# Designing a minibinder for the DnaJ J domain

The target is the J domain of chaperone protein DnaJ from Leptospira borgpetersenii serovar Hardjo-bovis.

Target sequence: SYYDILGVSKSANDEEIKSAYRKLAIKYHPDKNKGNKESEEKFKEATEAYEILRDPKKRQAYDQFG

Starting binder: SEEDEEEADELEALLSEDDRRELRDLLSIFEESIRELKAAGKSEREVRKILRGQAKILKRLGSPKIAKVFRSRGKDLIKRIYGEEEEAQ

Backbone model:
Amino acid sequence: SYYDILGVSKSANDEEIKSAYRKLAIKYHPDKNKGNKESEEKFKEATEAYEILRDPKKRQAYDQFG
Amino acid sequence: SEEDEEEADELEALLSEDDRRELRDLLSIFEESIRELKAAGKSEREVRKILRGQAKILKRLGSPKIAKVFRSRGKDLIKRIYGEEEEAQ
């Protein structure tokens, strides 16, 4: 799930979600992981999860329909 | 630089406990990255450029105070790691 990708609980508040994403963005950012396909994939997954979970409407829809 | 360190000290003192924990985690992640980049042959200058980009990411993601302290402390980490005895300055 997107919550698993970010390493947060399904009940995480907005700040917990943002904090988790900031750590993953720093860890896997392409600027320092150029050429590392696994890290690039992890960065894309984390960014996708964050884009959904950061928006209250998208998060609500995700929680309802998965 | 000394002015930057004093400002970072002041900002760090004002961080919440949660923000201080996040900052510690971010610096730990970055320190590991510095060692990996150095082992891969990146120069100190190249890693300083990466630090500036990382700080901008943190600022864009809503953490301007953390970003500023992170940048200051990150400079110290880079300097320490590249100045270790293996470089014999």

Every structure here, like every gain, loss or lack of change in binding, is estimated by computation rather than measured.

## I50→N

What happens when asparagine replaces I50 in the binder's third helix?

Predicted binding is much weaker than for the starting design, which stays the incumbent, the best so far. I50 rests against target K32, while the asparagine design cannot be placed reliably. Lysine has a hydrocarbon stem beneath its charged tip, and a polar amide probably suits that stem poorly.

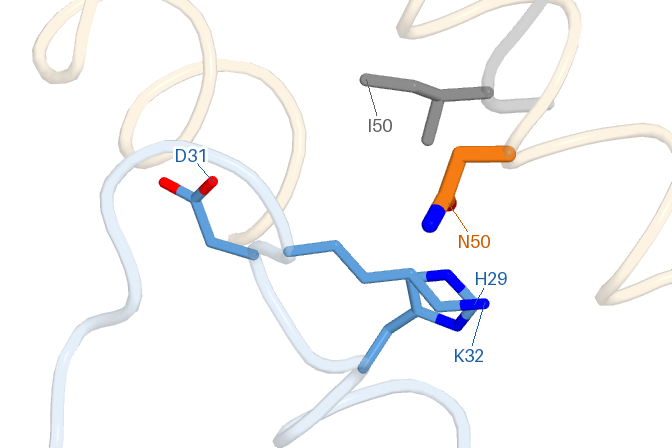
I50→N is shown with the old side chain in gray, the new one in orange, and target H29, D31 and K32 in blue. Throughout, dashed lines are the polar contacts of just the one model drawn; a bond that most other predictions lack is treated as absent in the text.

## E22→Q and S33→D

How does the binder fare with E22→Q and S33→D in its second helix?

It is predicted to bind worse. Binder Q22 keeps glutamate's hydrogen bond to target S19 but loses the salt bridge to target R22 and the contact with K23. Binder D33 trades serine's hydrogen bond to target K32 for a salt bridge. The new charge pair may not repay the lost one, though neither replacement is tested alone.

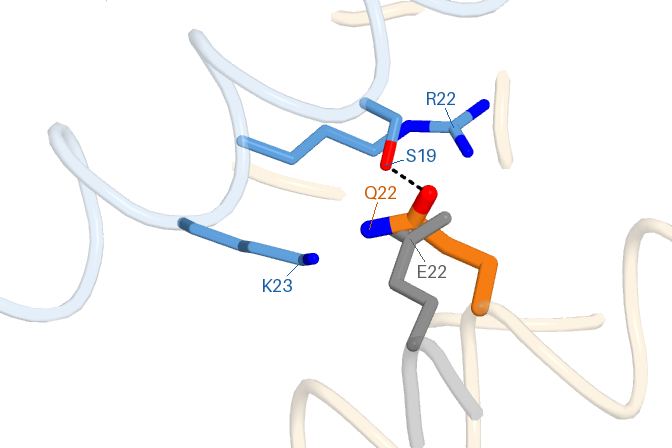
E22→Q appears beside target S19, R22 and K23.

## I29→K

What does lysine do in place of the binder's I29?

It is predicted to weaken binding sharply. From the second helix, I29 nestles against target K23, I26 and K27. The lysine design yields no dependable arrangement, plausibly because it swaps a hydrophobic contact for a positive charge among target lysines.

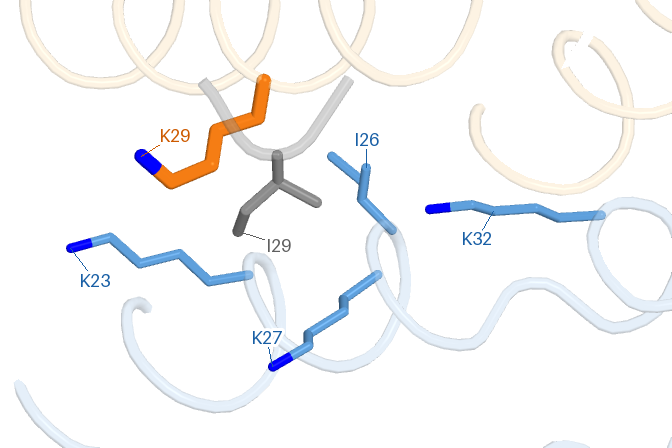
Target K23, I26, K27 and K32 are drawn around I29→K.

## L61→W

What if L61, in the binder's third helix, becomes tryptophan?

The design scores far below the incumbent. L61 lies against target Y21 and R22, and its backbone hydrogen-bonds to that arginine. With tryptophan the binder's placement is uncertain, so it is only an inference that the rigid ring system is too bulky here.

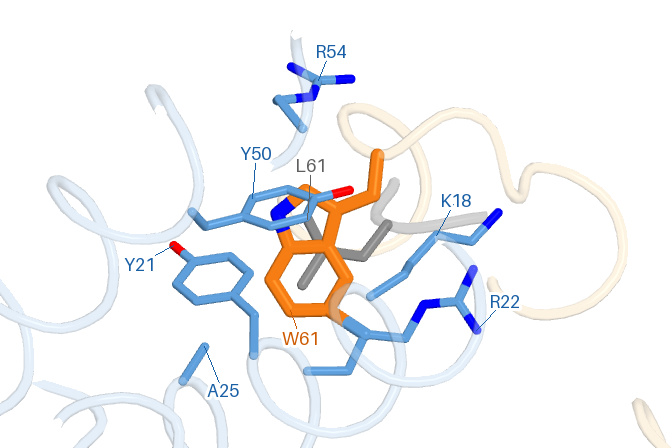
L61→W is pictured with target residues including Y21, R22, A25 and Y50.

## E22→K and L61→A

What comes of pairing E22→K with L61→A?

Together they are predicted to diminish binding greatly, and no convincing complex emerges. In the incumbent, binder E22 and L61 both engage target R22. Lysine could repel that arginine and alanine could leave it poorly covered, but their effects cannot be separated.

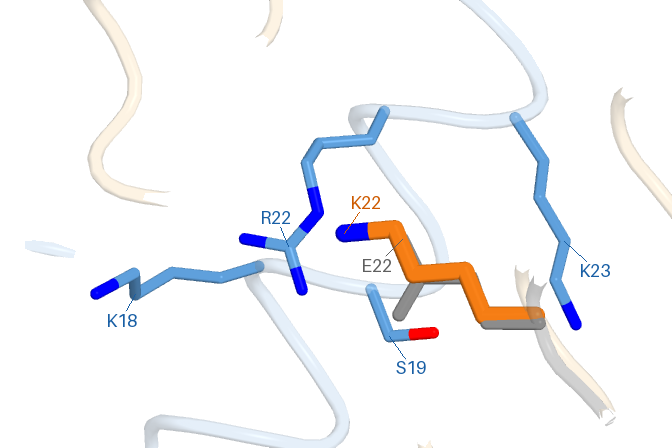
E22→K is overlaid on the earlier design's pose, near target S19, R22 and K23.

## S33→I

How does isoleucine compare with serine at binder position 33?

Predicted binding is far weaker. The serine hydrogen-bonds to target K32, which an isoleucine side chain cannot do. Branching may also crowd the site, although the new design has no trustworthy placement to confirm this.

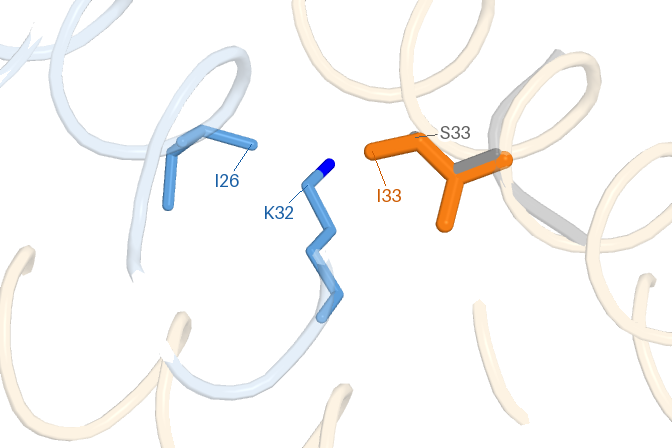
S33→I is laid onto the earlier design's pose beside target I26 and K32.

## S33→K

And with lysine at the same position?

This design is predicted to bind worse than the incumbent. Binder K33 gives up serine's contacts with target K32 and only grazes target K27, H29 and D31. Binder F70 gains contact with target I26, but that apparently does not offset the lost hydrogen bond and the positive charge added near target lysines.

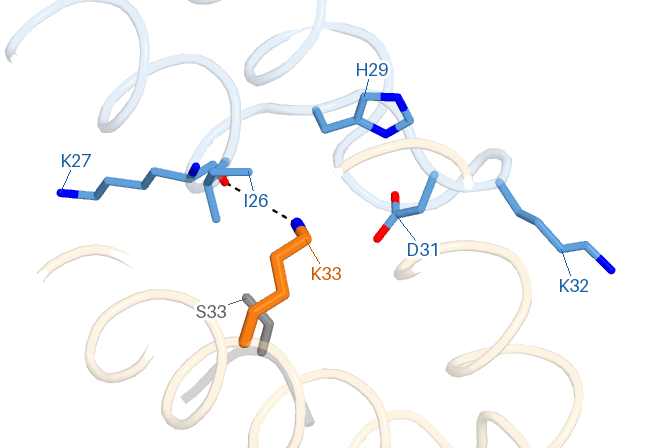
S33→K is shown among target I26, K27, H29, D31 and K32.

## L26→E

What follows when glutamate replaces L26 in the binder's second helix?

The replacement is predicted to weaken binding severely. L26 sits against target K23 and I26, whereas the glutamate design finds no clear docking position. Although glutamate could in principle pair with the lysine, burying a charge against the isoleucine probably costs more.

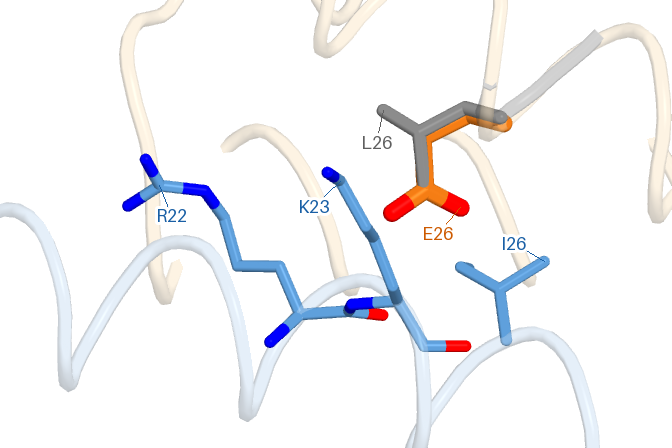
L26→E is superimposed on the earlier design's pose, with target R22, K23 and I26.

## L61→S

What is the effect of serine at binder position 61?

The design scores below the incumbent. Serine hydrogen-bonds to target R22 and meets target Y50, adding a backbone hydrogen bond there, but leucine's packing against target Y21 and R22 disappears. Binder L26 also leaves target I26 as other contacts shift. The new interactions seem insufficient to make up for a longer side chain.

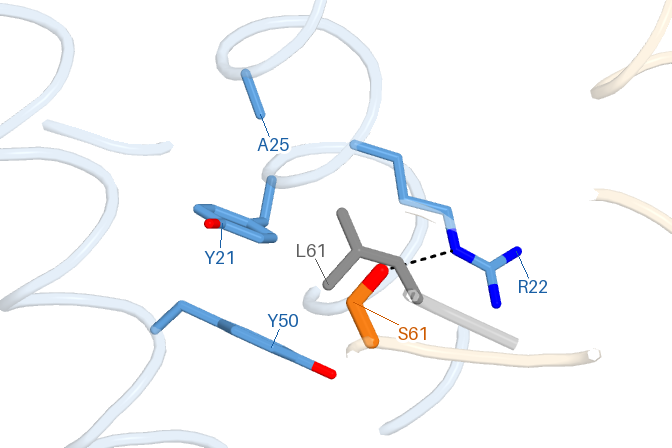
Target Y21, R22, A25 and Y50 accompany L61→S.

## G53→S and Q54→M

What do G53→S and Q54→M do together in the binder's third helix?

They are predicted to strengthen binding, and both enter the new incumbent. Where glycine had no lasting contact, binder S53 hydrogen-bonds to target D31. Binder M54 retains glutamine's contact with target I26 and also reaches target H29 and K32, as suits a flexible nonpolar chain. Elsewhere, binder E36 gains a salt bridge to target K32, and binder I50 meets target D31. Either replacement, or both, could supply the benefit.

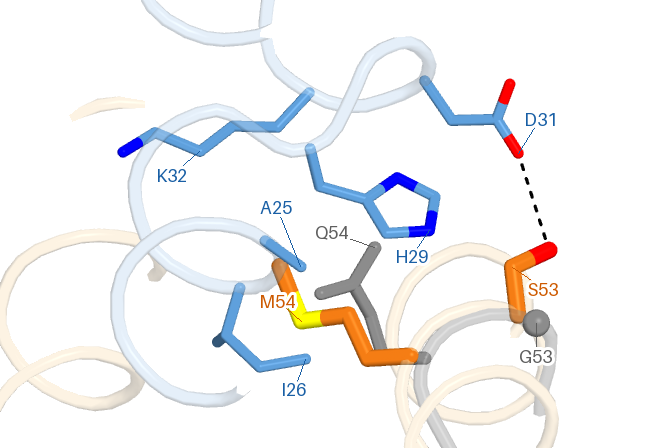
G53→S and Q54→M appear with target A25, I26, H29, D31 and K32.

## S63→A

What happens if the binder's loop residue S63 becomes alanine?

Predicted binding is stronger, so A63 is carried forward. Serine both touches and hydrogen-bonds to target R22, while alanine keeps only the packing. The contacts alone do not explain the gain. Perhaps the hydroxyl's bond does not repay the cost of shedding its water.

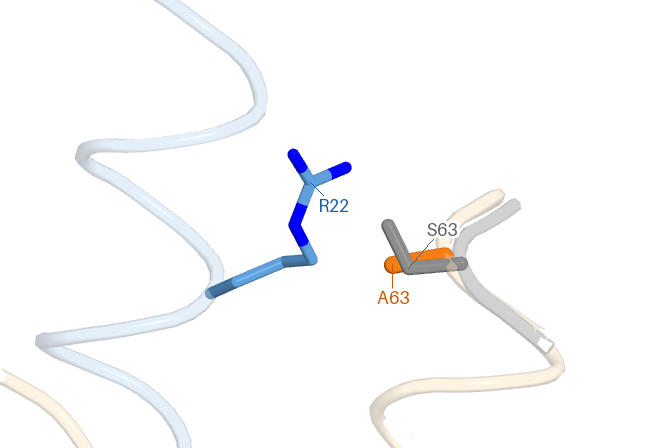
S63→A is drawn next to target R22.

## L58→G

How does the design respond to glycine in place of binder L58?

It is predicted to bind much worse. Leucine fits against target R22 and I26, whereas glycine scarcely reaches the arginine. Removing the side chain likely leaves a hollow in the interface, and glycine may also loosen the third helix.

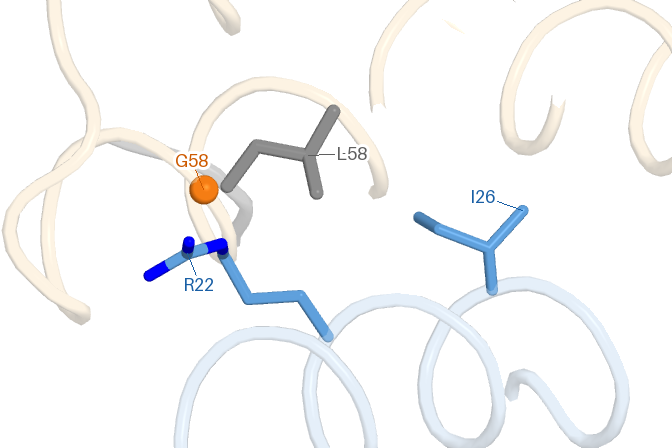
L58→G is seen with target R22 and I26.

## I57→V and L61→Q

Where do I57→V and L61→Q, both in the third helix, leave the binder?

Predicted binding is about the same, and the incumbent stays. Binder V57, like the incumbent's I57, only brushes target A25 and H29. Binder Q61 preserves leucine's contacts with target Y21 and R22 and adds a hydrogen bond to target Y50. Position 61 thus seems to tolerate a polar residue of similar size, although the two replacements could be offsetting each other.

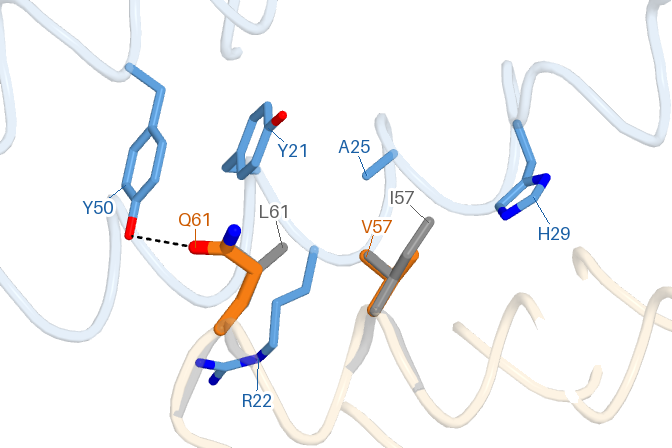
I57→V and L61→Q are displayed with target Y21, R22, A25, H29 and Y50.

## E22→A

What does alanine do at binder position 22?

It is predicted to diminish binding substantially. Glutamate forms a salt bridge with target R22, hydrogen-bonds to target S19 and leans on target K23, while alanine merely skims S19. A hydrogen bond that the incumbent's S53 makes to target H29 also goes. Along with the glutamine and lysine designs, this suggests that negative charge and reach matter here.

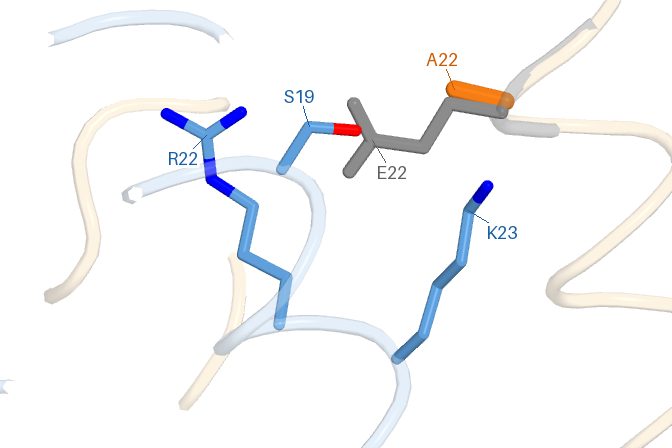
Target S19, R22 and K23 frame E22→A.

## M54→W

How does tryptophan compare with methionine at binder position 54?

This design scores below the incumbent. Tryptophan maintains methionine's contacts with target I26 and K32 but not H29. Binder I29 also parts from target I26, and binder S53 loses its hydrogen bond to target H29. The stiff rings may displace neighbors that methionine accommodates.

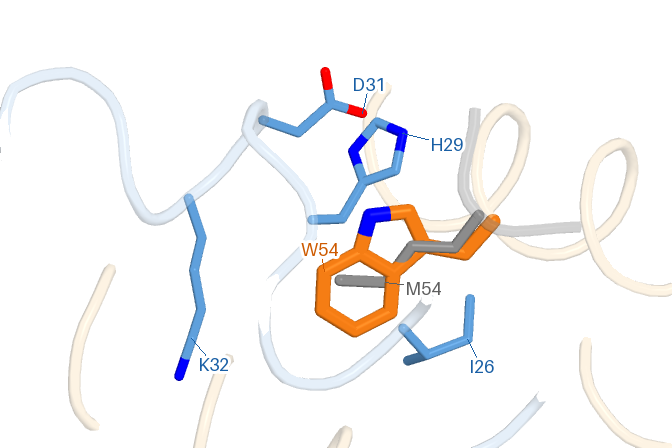
M54→W is pictured near target I26, H29, D31 and K32.

## I57→T

What if threonine takes the place of binder I57?

The replacement is predicted to boost binding and joins the incumbent. Isoleucine makes only glancing contact with target A25 and H29, but threonine settles against H29 and hydrogen-bonds to it, while binder S53 gives up its own bond to that histidine. Binder I50 regains target K32, and binder D19 and E22 no longer lie close to the like-charged target E15. Since similarly shaped valine stays loosely engaged, the hydroxyl is the likely source of the gain.

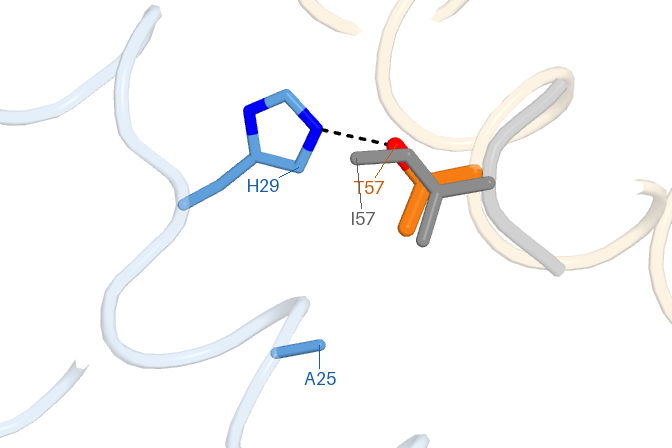
I57→T appears alongside target A25 and H29.

## R45→A and K59→V

What results from R45→A and K59→V in the binder's third helix?

Predicted binding is essentially unchanged, and neither replacement is kept. These positions make no persistent contact with the target before or after, which probably explains why removing their positive charges matters little.

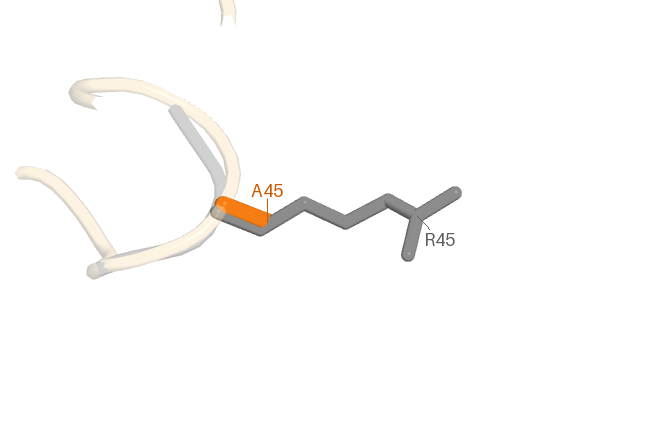
R45→A is shown with no target residue near enough to draw.

## S33→N and E36→R

How do S33→N and E36→R, in the second helix, affect the binder?

The pair is predicted to weaken binding. Binder N33 still touches target K32 but hydrogen-bonds to the backbone of target I26 instead. Arginine at binder position 36 forfeits glutamate's salt bridge to target K32, and binder D19 and E22 again approach target E15. A looser hold on the lysine is a plausible cause, though neither replacement can be singled out.

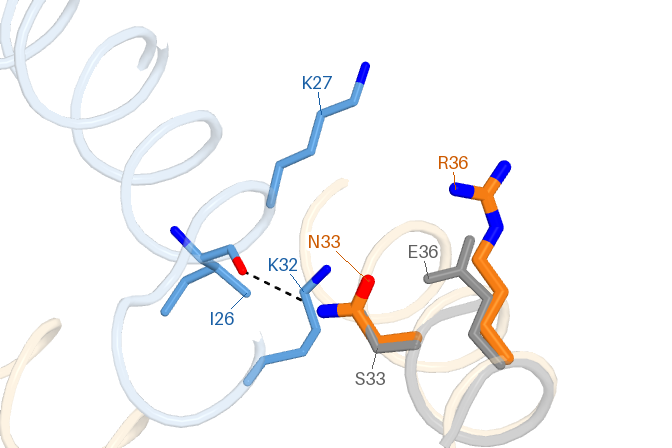
S33→N and E36→R are drawn with target I26, K27 and K32.

## G53→S, Q54→M, I57→T and S63→A

Which design is best overall?

The last incumbent carries these four replacements. It is predicted to bind far better than the starting design, and its interface is modelled with confidence.

Final binder: SEEDEEEADELEALLSEDDRRELRDLLSIFEESIRELKAAGKSEREVRKILRSMAKTLKRLGAPKIAKVFRSRGKDLIKRIYGEEEEAQ

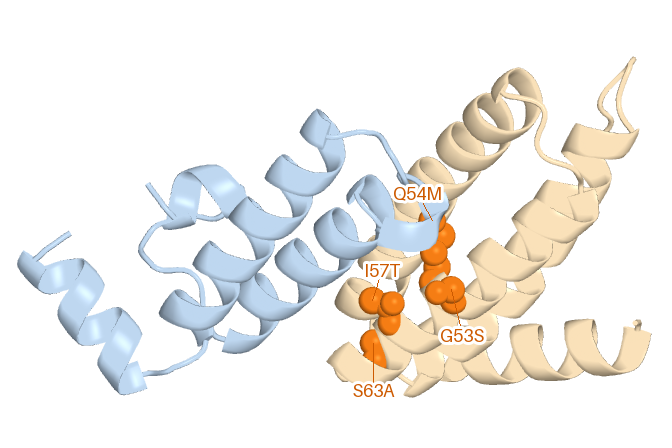
The final complex shows the target in pale blue, the binder in pale orange, and the side chains that differ from the start as orange spheres.

What does this target want from a binder?

The predictions favor a hydrophobic center, with binder L26, I29, M54 and L58 gathered around target I26, and binder L37 and I50 against target K32. Around it, they favor acidic side chains matched to the target's positive charges: binder E22 with target R22, binder D25 with target K23, and binder E36 with target K32. The case for binder D25 and L37 rests on modelled contacts alone, and E36 is changed only in a pair.

Small hydroxyl-bearing residues are favored at binder S33, facing target K32, and binder T57, facing target H29. Binder S53 similarly meets target D31, though its benefit is not separated from that of M54. Beside target R22, the predictions prefer alanine to serine at binder position 63, and a medium-sized side chain at 61, either leucine or possibly glutamine.

They disfavor burying charge at binder positions 26 and 29, putting asparagine at 50, losing the acid at 22, shrinking 58 or 61, enlarging 33, and placing tryptophan at 54 or 61.